Student: An arginine on a strand stands out at this site on the target, indole-3-glycerol-phosphate synthase from an unclassified Sulfurovum. The binder is a nanobody, numbered sequentially along its chain.

Target: MKIFGHPWIESKKFYRVYNIEEIQAVEVGGIALLEPLVESIELAKYCFKHSIEYVIPVGTIKEAIFANELGATYMICKEESGFMIQPIAQHYLFDTQLLVLISDEKEIAKLALQGMDGVVFADVIQ

Starting nanobody: QVQLVESGGGLVQVGGSLRLSCVVSGSFTSIYNTGWYRQAPGKRREMVADILSTDLYLYAGSVKGRFTISRDNAKKTSYLQMNNVKPEDTGVYYCRLGGGSVYWGQGTQVTVSS

The predicted pose of the binder on its target:
Amino acid sequence: MKIFGHPWIESKKFYRVYNIEEIQAVEVGGIALLEPLVESIELAKYCFKHSIEYVIPVGTIKEAIFANELGATYMICKEESGFMIQPIAQHYLFDTQLLVLISDEKEIAKLALQGMDGVVFADVIQ
Amino acid sequence: QVQLVESGGGLVQVGGSLRLSCVVSGSFTSIYNTGWYRQAPGKRREMVADILSTDLYLYAGSVKGRFTISRDNAKKTSYLQMNNVKPEDTGVYYCRLGGGSVYWGQGTQVTVSS
């Protein structure tokens, strides 16, 4: 299980970007965050073409499938969405990993038992 | 042109409440990511609360459970409800709007006194 934004685990920061200039300005060791999916298609294609890591919020199985096909490194969702999306990602062997947004580290064990790829705390999102 | 105007700042006693408002004016069709940031003297501007697409609500650890961000799309307005305020909440609060470009308001001062 991956963990982003816990003080014990050094992790990359996710930087919100809305154009190519901002994508190019992402710090070494940072990851571009694109949103929303429907308005980020061209930026997602740009990142994929140039081997630029990015993360994107998803709320449905359909959005998760598109995020994976568009070459997202990670996708972020609420816990309830994660229960629906993770089995699909596992079944089709997604390269895109699913991160569940949490506010309490007590959720880590629960989500690990449910087979989630990772968790993310809000402090990682810039 | 897009303009963000914050209001509702001022002096508040420890343990008290304030509600900040940010009105977006101009021609704008999308407010997918709206947020509130703050800057204390001598410190960097930090995220306080933010809303991402898919209704992901982000809160800084220091304000979780005390502050609530919300938005009213019909009024093109973002709100920050500040409850149980502490001296460390003192600072200039900035409204943020994402889109094709990131827009910032001018800021509104919040001062927490004992």

What meets that arginine?

Tutor: The target's R16 forms a salt bridge with binder D50 and a hydrogen bond with binder Y37. The nanobody's CDR2 loop also lies against nonpolar target side chains. All structures and binding effects here are inferred by computation, not observed.

Student: The first step mutates the binder's CDR3 with G99→T and S101→G. G99 grazes target Y18, while S101 has no stable contact. What happens?

Tutor: Predicted affinity increases, making this the running best. T99 brushes target Y18 and E39, G101 brushes Y18, and binder I31 gains contact with target P36. The loop may settle differently, but neither mutation can be credited alone.

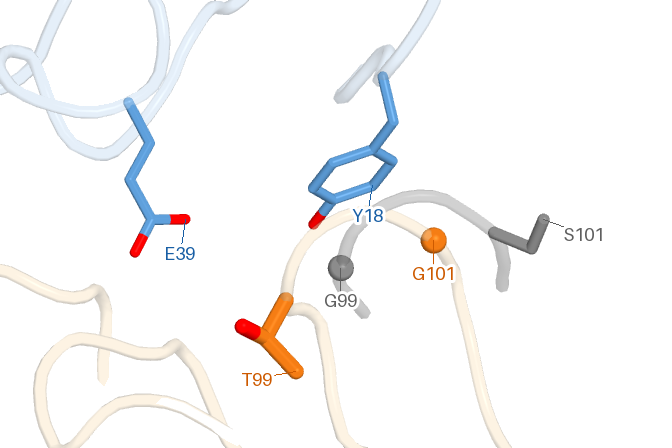
G99→T and S101→G near target Y18 and E39, with old side chains gray, new ones orange and target residues blue. These views use one predicted model apiece and draw its polar contacts as dashes; only those that persist from model to model count as bonds in the text.

Student: Next come L52→M and T54→E in CDR2, with V102→I in CDR3. L52 rests against target R16 and E35, T54 against P57 and V58, and V102 against Y18.

Tutor: This design is predicted to bind far worse and is dropped. The pose shifts: M52 meets target L33, P57 and I125, E54 loses steady contact, and I102 touches Y18 and E35. Binder S53 loses its backbone hydrogen bond to E35, so CDR2 may be displaced.

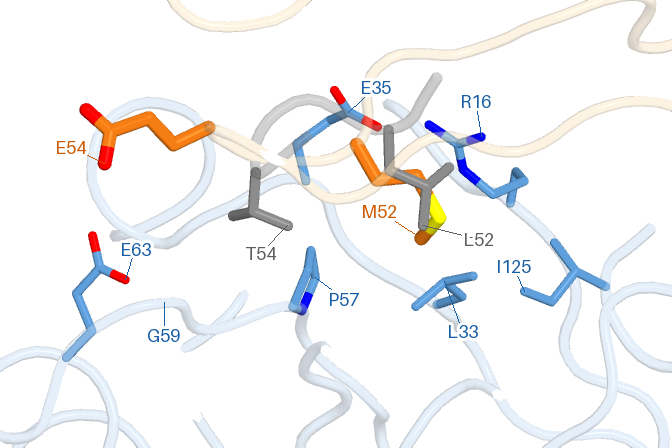
L52→M and T54→E with target R16, L33, E35, P57 and I125.

Student: And V102→I alone, beside target Y18?

Tutor: Predicted affinity is essentially unchanged, so valine stays. Isoleucine touches the same ring, and its extra carbon apparently adds little.

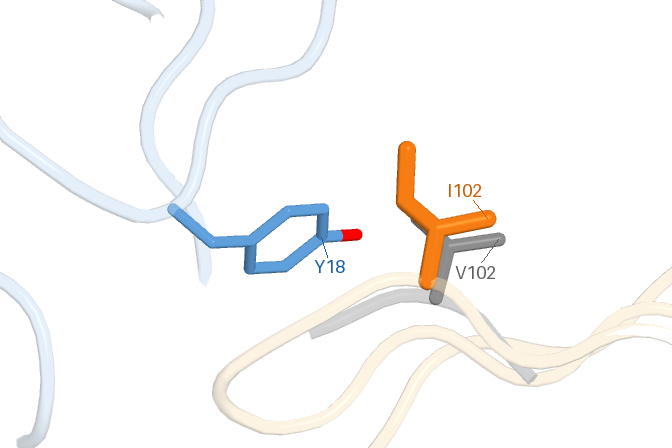
V102→I beside target Y18.

Student: What about T54→F, G100→L and G101→I? T54 contacts target P57 and V58; both glycines skim Y18, and G100 also E39.

Tutor: Predicted affinity decreases sharply, and the mutations are discarded. No reliable binding arrangement emerges. Added bulk or lost glycine flexibility could be responsible, but there are no contacts to judge by.

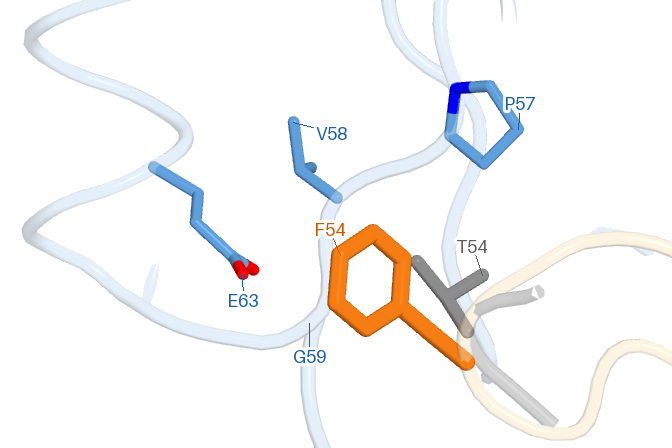
T54→F near target P57, V58, G59 and E63.

Student: Suppose T54→E and V102→I come together, replacing the residues against target P57, V58 and Y18.

Tutor: The pair is predicted to bind about as well as the running best, which stands. E54 makes no lasting contact, while I102 touches target Y18 and E22. This implicates L52→M in the second step's drop, at least in that combination.

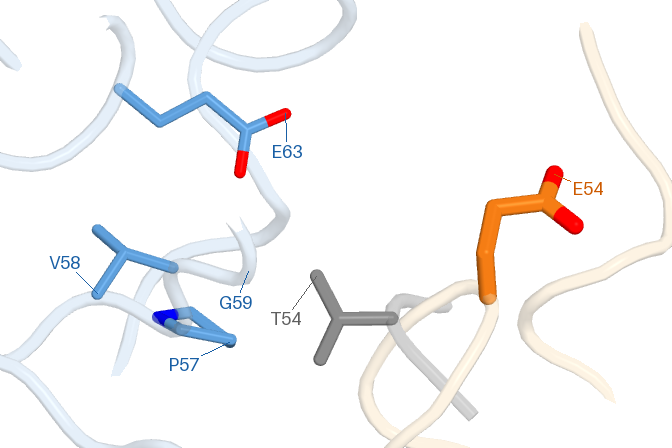
T54→E with target P57, V58, G59 and E63.

Student: And T54→E by itself, at target P57 and V58?

Tutor: Again predicted affinity holds level, and threonine stays. Glutamate gives up those contacts, but binder L52 reaches target L33 and binder D55 reaches K78, perhaps compensating.

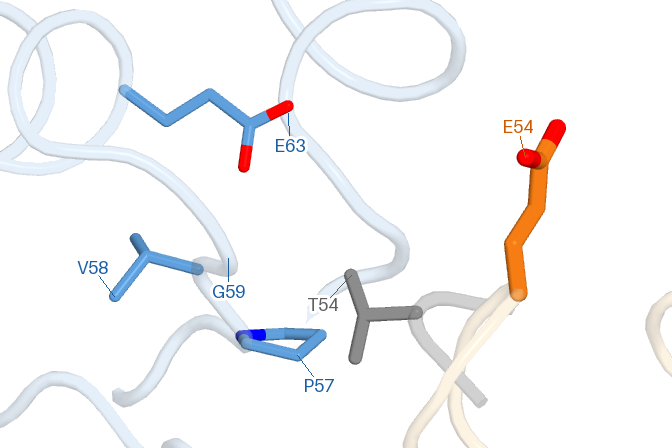
T54→E near target P57 and V58.

Student: Now S53→A, D55→L and R96→L. S53 hydrogen-bonds to target E35, including through the backbone, and touches P36. D55 grazes target K78, and R96 sits near the similarly charged R16.

Tutor: The nanobody is predicted to bind much worse, so none is kept. It cannot be placed with confidence. Losing the serine hydroxyl may contribute, but the mutations' effects are inseparable here.

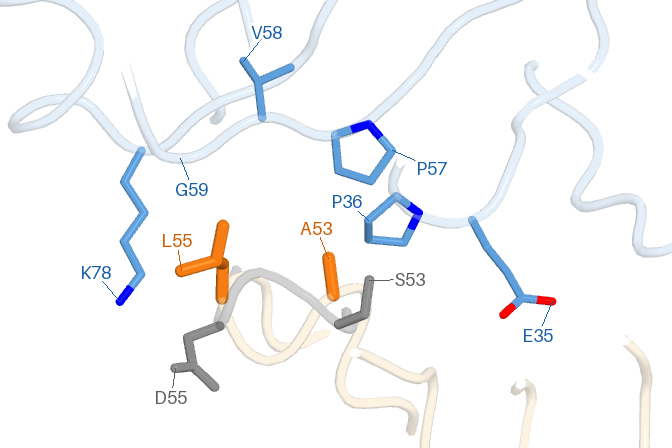
S53→A and D55→L near target E35, P36 and K78.

Student: What if only that serine, bonded to target E35, changes, with S53→G?

Tutor: Predicted affinity decreases, and serine stays. Glycine merely skims target P36 and P57, and the bonds to E35 vanish. A side chain here probably helps seat the loop.

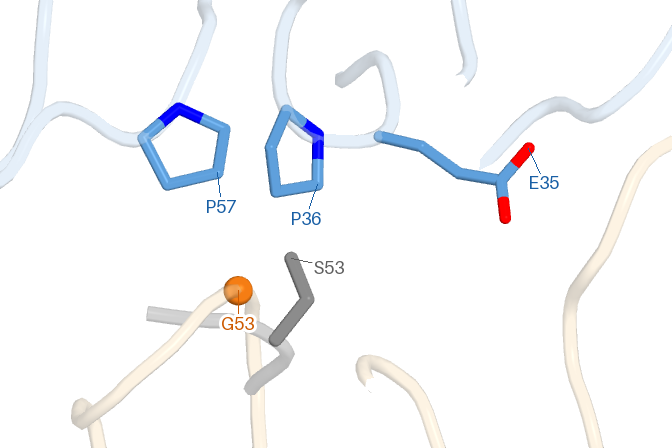
S53→G with target E35, P36 and P57.

Student: How does D55→R fare, where aspartate lightly touches target K78?

Tutor: It is predicted to bind worse and is set aside. Arginine lies against target G59, and binder L52 loses contact with E35. A positive charge may suit the lysine's neighborhood less than a negative one.

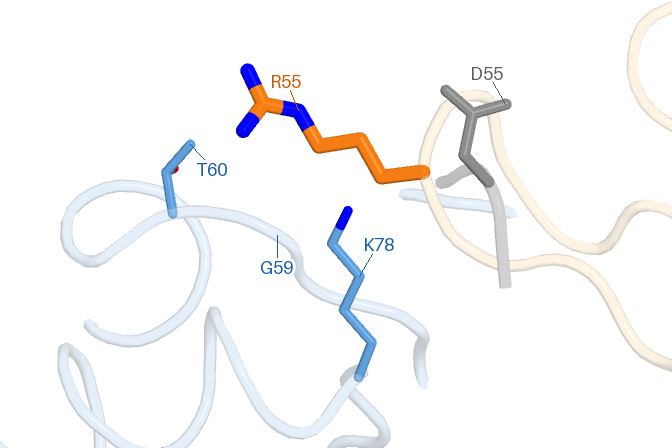
D55→R near target G59, T60 and K78.

Student: D50→S replaces the salt-bridge partner of target R16. What follows?

Tutor: Predicted affinity hardly moves, and D50 is retained. Serine hydrogen-bonds to R16, and binder R96 now bonds to that arginine's backbone. A small polar partner seems sufficient in this setting.

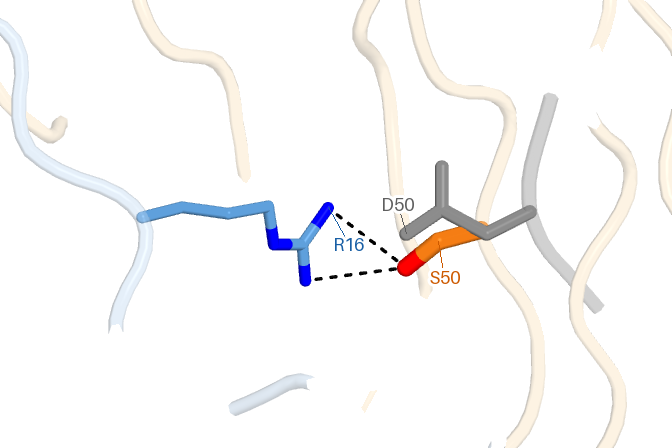
D50→S beside target R16.

Student: Then D55→Y with G101→N? The old residues just reach target K78 and Y18, respectively.

Tutor: Predicted affinity decreases, so both are left behind. Y55 rests on target G59, and N101 brushes Y18 and N19. As with R55, binder L52 loses E35, hinting that bulk at 55 disturbs CDR2, though N101 may contribute.

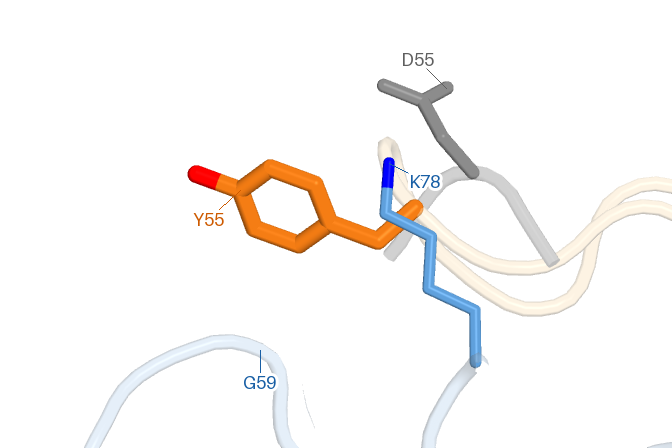
D55→Y near target G59 and K78.

Student: Consider T29→Y in CDR1 with R96→Y. T29 hydrogen-bonds to target E39, and R96 is close to R16.

Tutor: That pair is predicted to bind worse and is not kept. Y29 touches E39 without the hydrogen bond, Y96 bonds to target Y18, and binder L52 leaves R16. Any relief of charge repulsion seems outweighed.

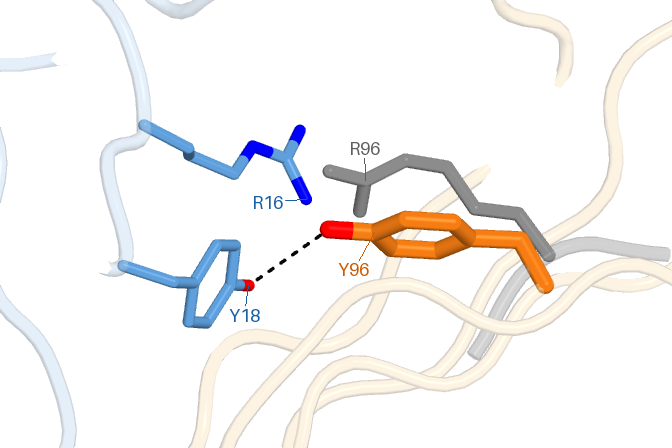
R96→Y with target R16 and Y18.

Student: What of I31→L, N33→S and L52→M? I31 touches target P36, N33 hydrogen-bonds to Y18 and E35, and L52 lies against R16 and E35.

Tutor: The trio is predicted to bind better and becomes the running best. L31 has no steady partner, S33 keeps the bond to E35, and M52 contacts target L33, E35 and I125. Binder L56 regains target P57. Flexible methionine may fit this nonpolar patch, but given the second step, its value likely depends on its neighbors.

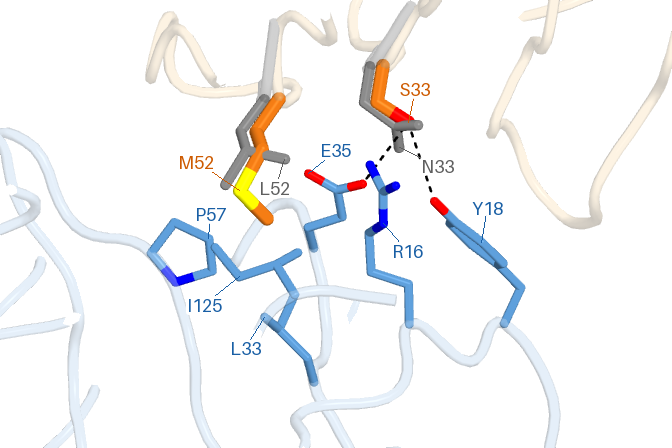
L52→M and N33→S with target R16, Y18, L33, E35, P57 and I125.

Student: On that background, what does D50→Y do at the salt bridge with target R16?

Tutor: Predicted affinity decreases steeply, so aspartate remains. Tyrosine leans on R16 without a polar bond, while binder M52 loses target I125 and binder L56 loses P57. Since serine is tolerated earlier, crowding is a likelier cause than lost charge alone.

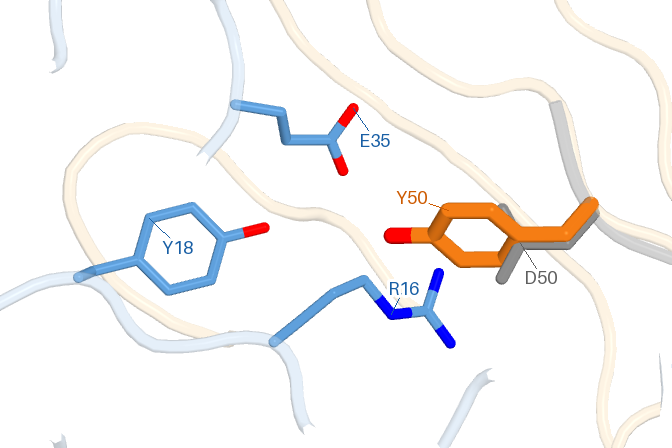
D50→Y with target R16, Y18 and E35.

Student: Next are S53→Y, Y57→M and G100→W. S53 holds target E35 and P36, Y57 grazes L101, and G100 grazes Y18.

Tutor: Predicted affinity is about the same, and the running best stands. Y53 lies against target E35, P36 and P57 and hydrogen-bonds to the backbone of L37 and P57, possibly replacing serine's bonds. M57 and W100 make only glancing contacts.

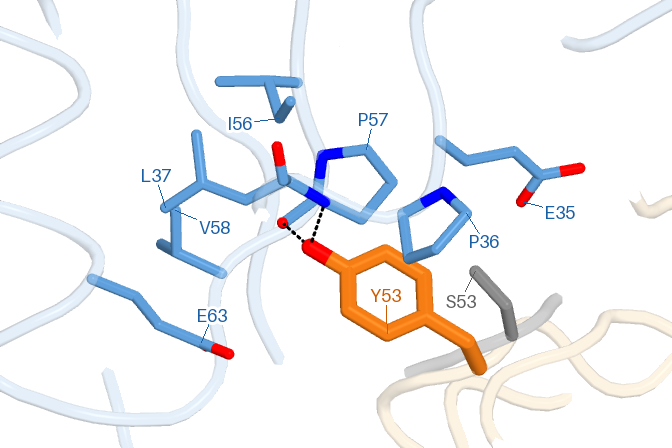
S53→Y with target E35, P36, L37 and P57.

Student: How about L31→G, D50→S and G98→S? L31 lacks a steady contact, D50 pairs with target R16, and G98 skims Y18.

Tutor: These are predicted to bind worse and are dropped. G31 brushes target P36, S50 hydrogen-bonds to R16 and S98 to Y18, while binder L56 loses P57. The contacts don't clearly explain it; exchanging glycines might alter the loops' shapes.

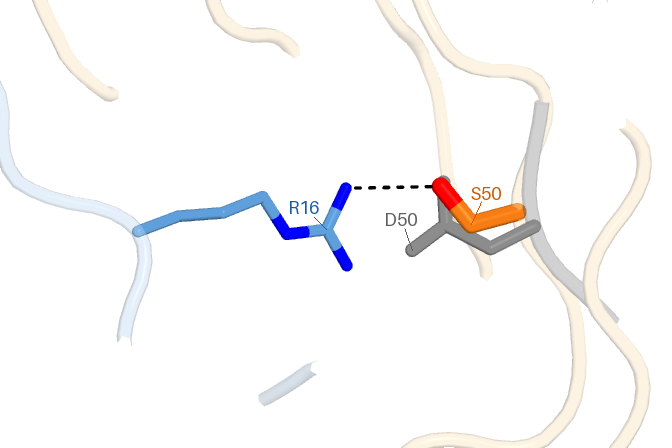
D50→S next to target R16.

Student: And T29→S, where threonine hydrogen-bonds to target E39?

Tutor: Predicted affinity increases, and the mutation is kept. Serine preserves the bond with one less methyl group. Binder L56 loses target P57 here too, so the contacts leave the gain unexplained.

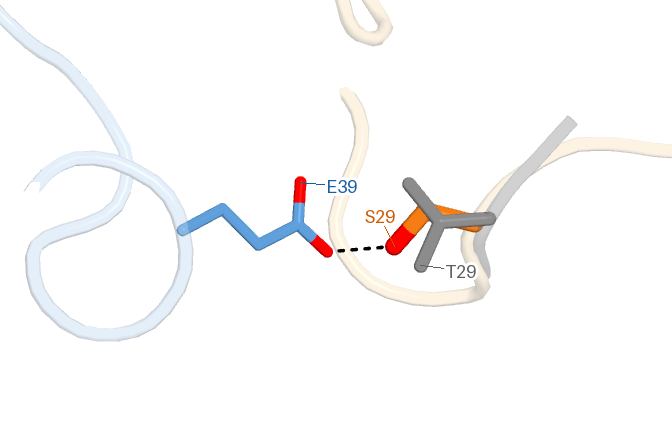
T29→S beside target E39.

Student: Which design comes out on top?

Tutor: This last one, carrying T29→S, I31→L, N33→S, L52→M, G99→T and S101→G. It is predicted to bind far better than the start, with moderate confidence in the modelled interface.

Final nanobody: QVQLVESGGGLVQVGGSLRLSCVVSGSFSSLYSTGWYRQAPGKRREMVADIMSTDLYLYAGSVKGRFTISRDNAKKTSYLQMNNVKPEDTGVYYCRLGTGGVYWGQGTQVTVSS

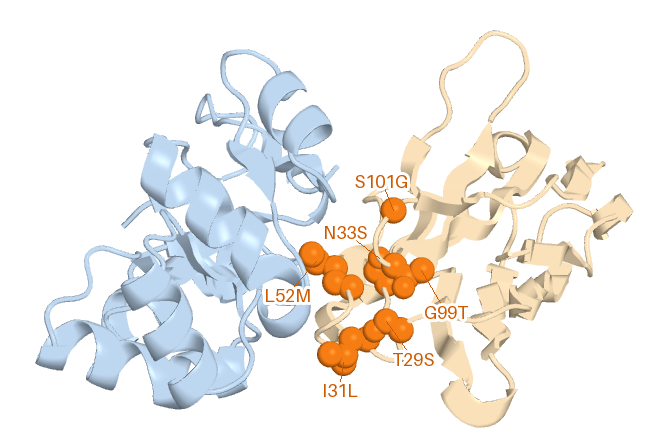
The final complex, with the target pale blue, the binder pale orange and side chains that differ from the start as orange spheres.

Student: So what does this target want from a binder?

Tutor: The predictions favor small polar partners for its charged residues: binder D50 at R16, S29 at E39, and S33 and S53 at E35. Serine at 50 and tyrosine at 53 are each tolerated in one setting.

They also favor nonpolar cover, with binder M52 over target L33 and I125, though methionine depends on context, and V102 or isoleucine against Y18. Binder L56 and L58 cover the patch around target I76, L101 and A122, while binder Y37 bonds to R16 and K64 to the backbone of S103, but those four are never varied.

They disfavor tyrosine at binder position 50, glycine at 53 and arginine at 55. Bulky nonpolar or aromatic replacements for D55 or R96 also look risky, although that evidence comes only from combined mutations.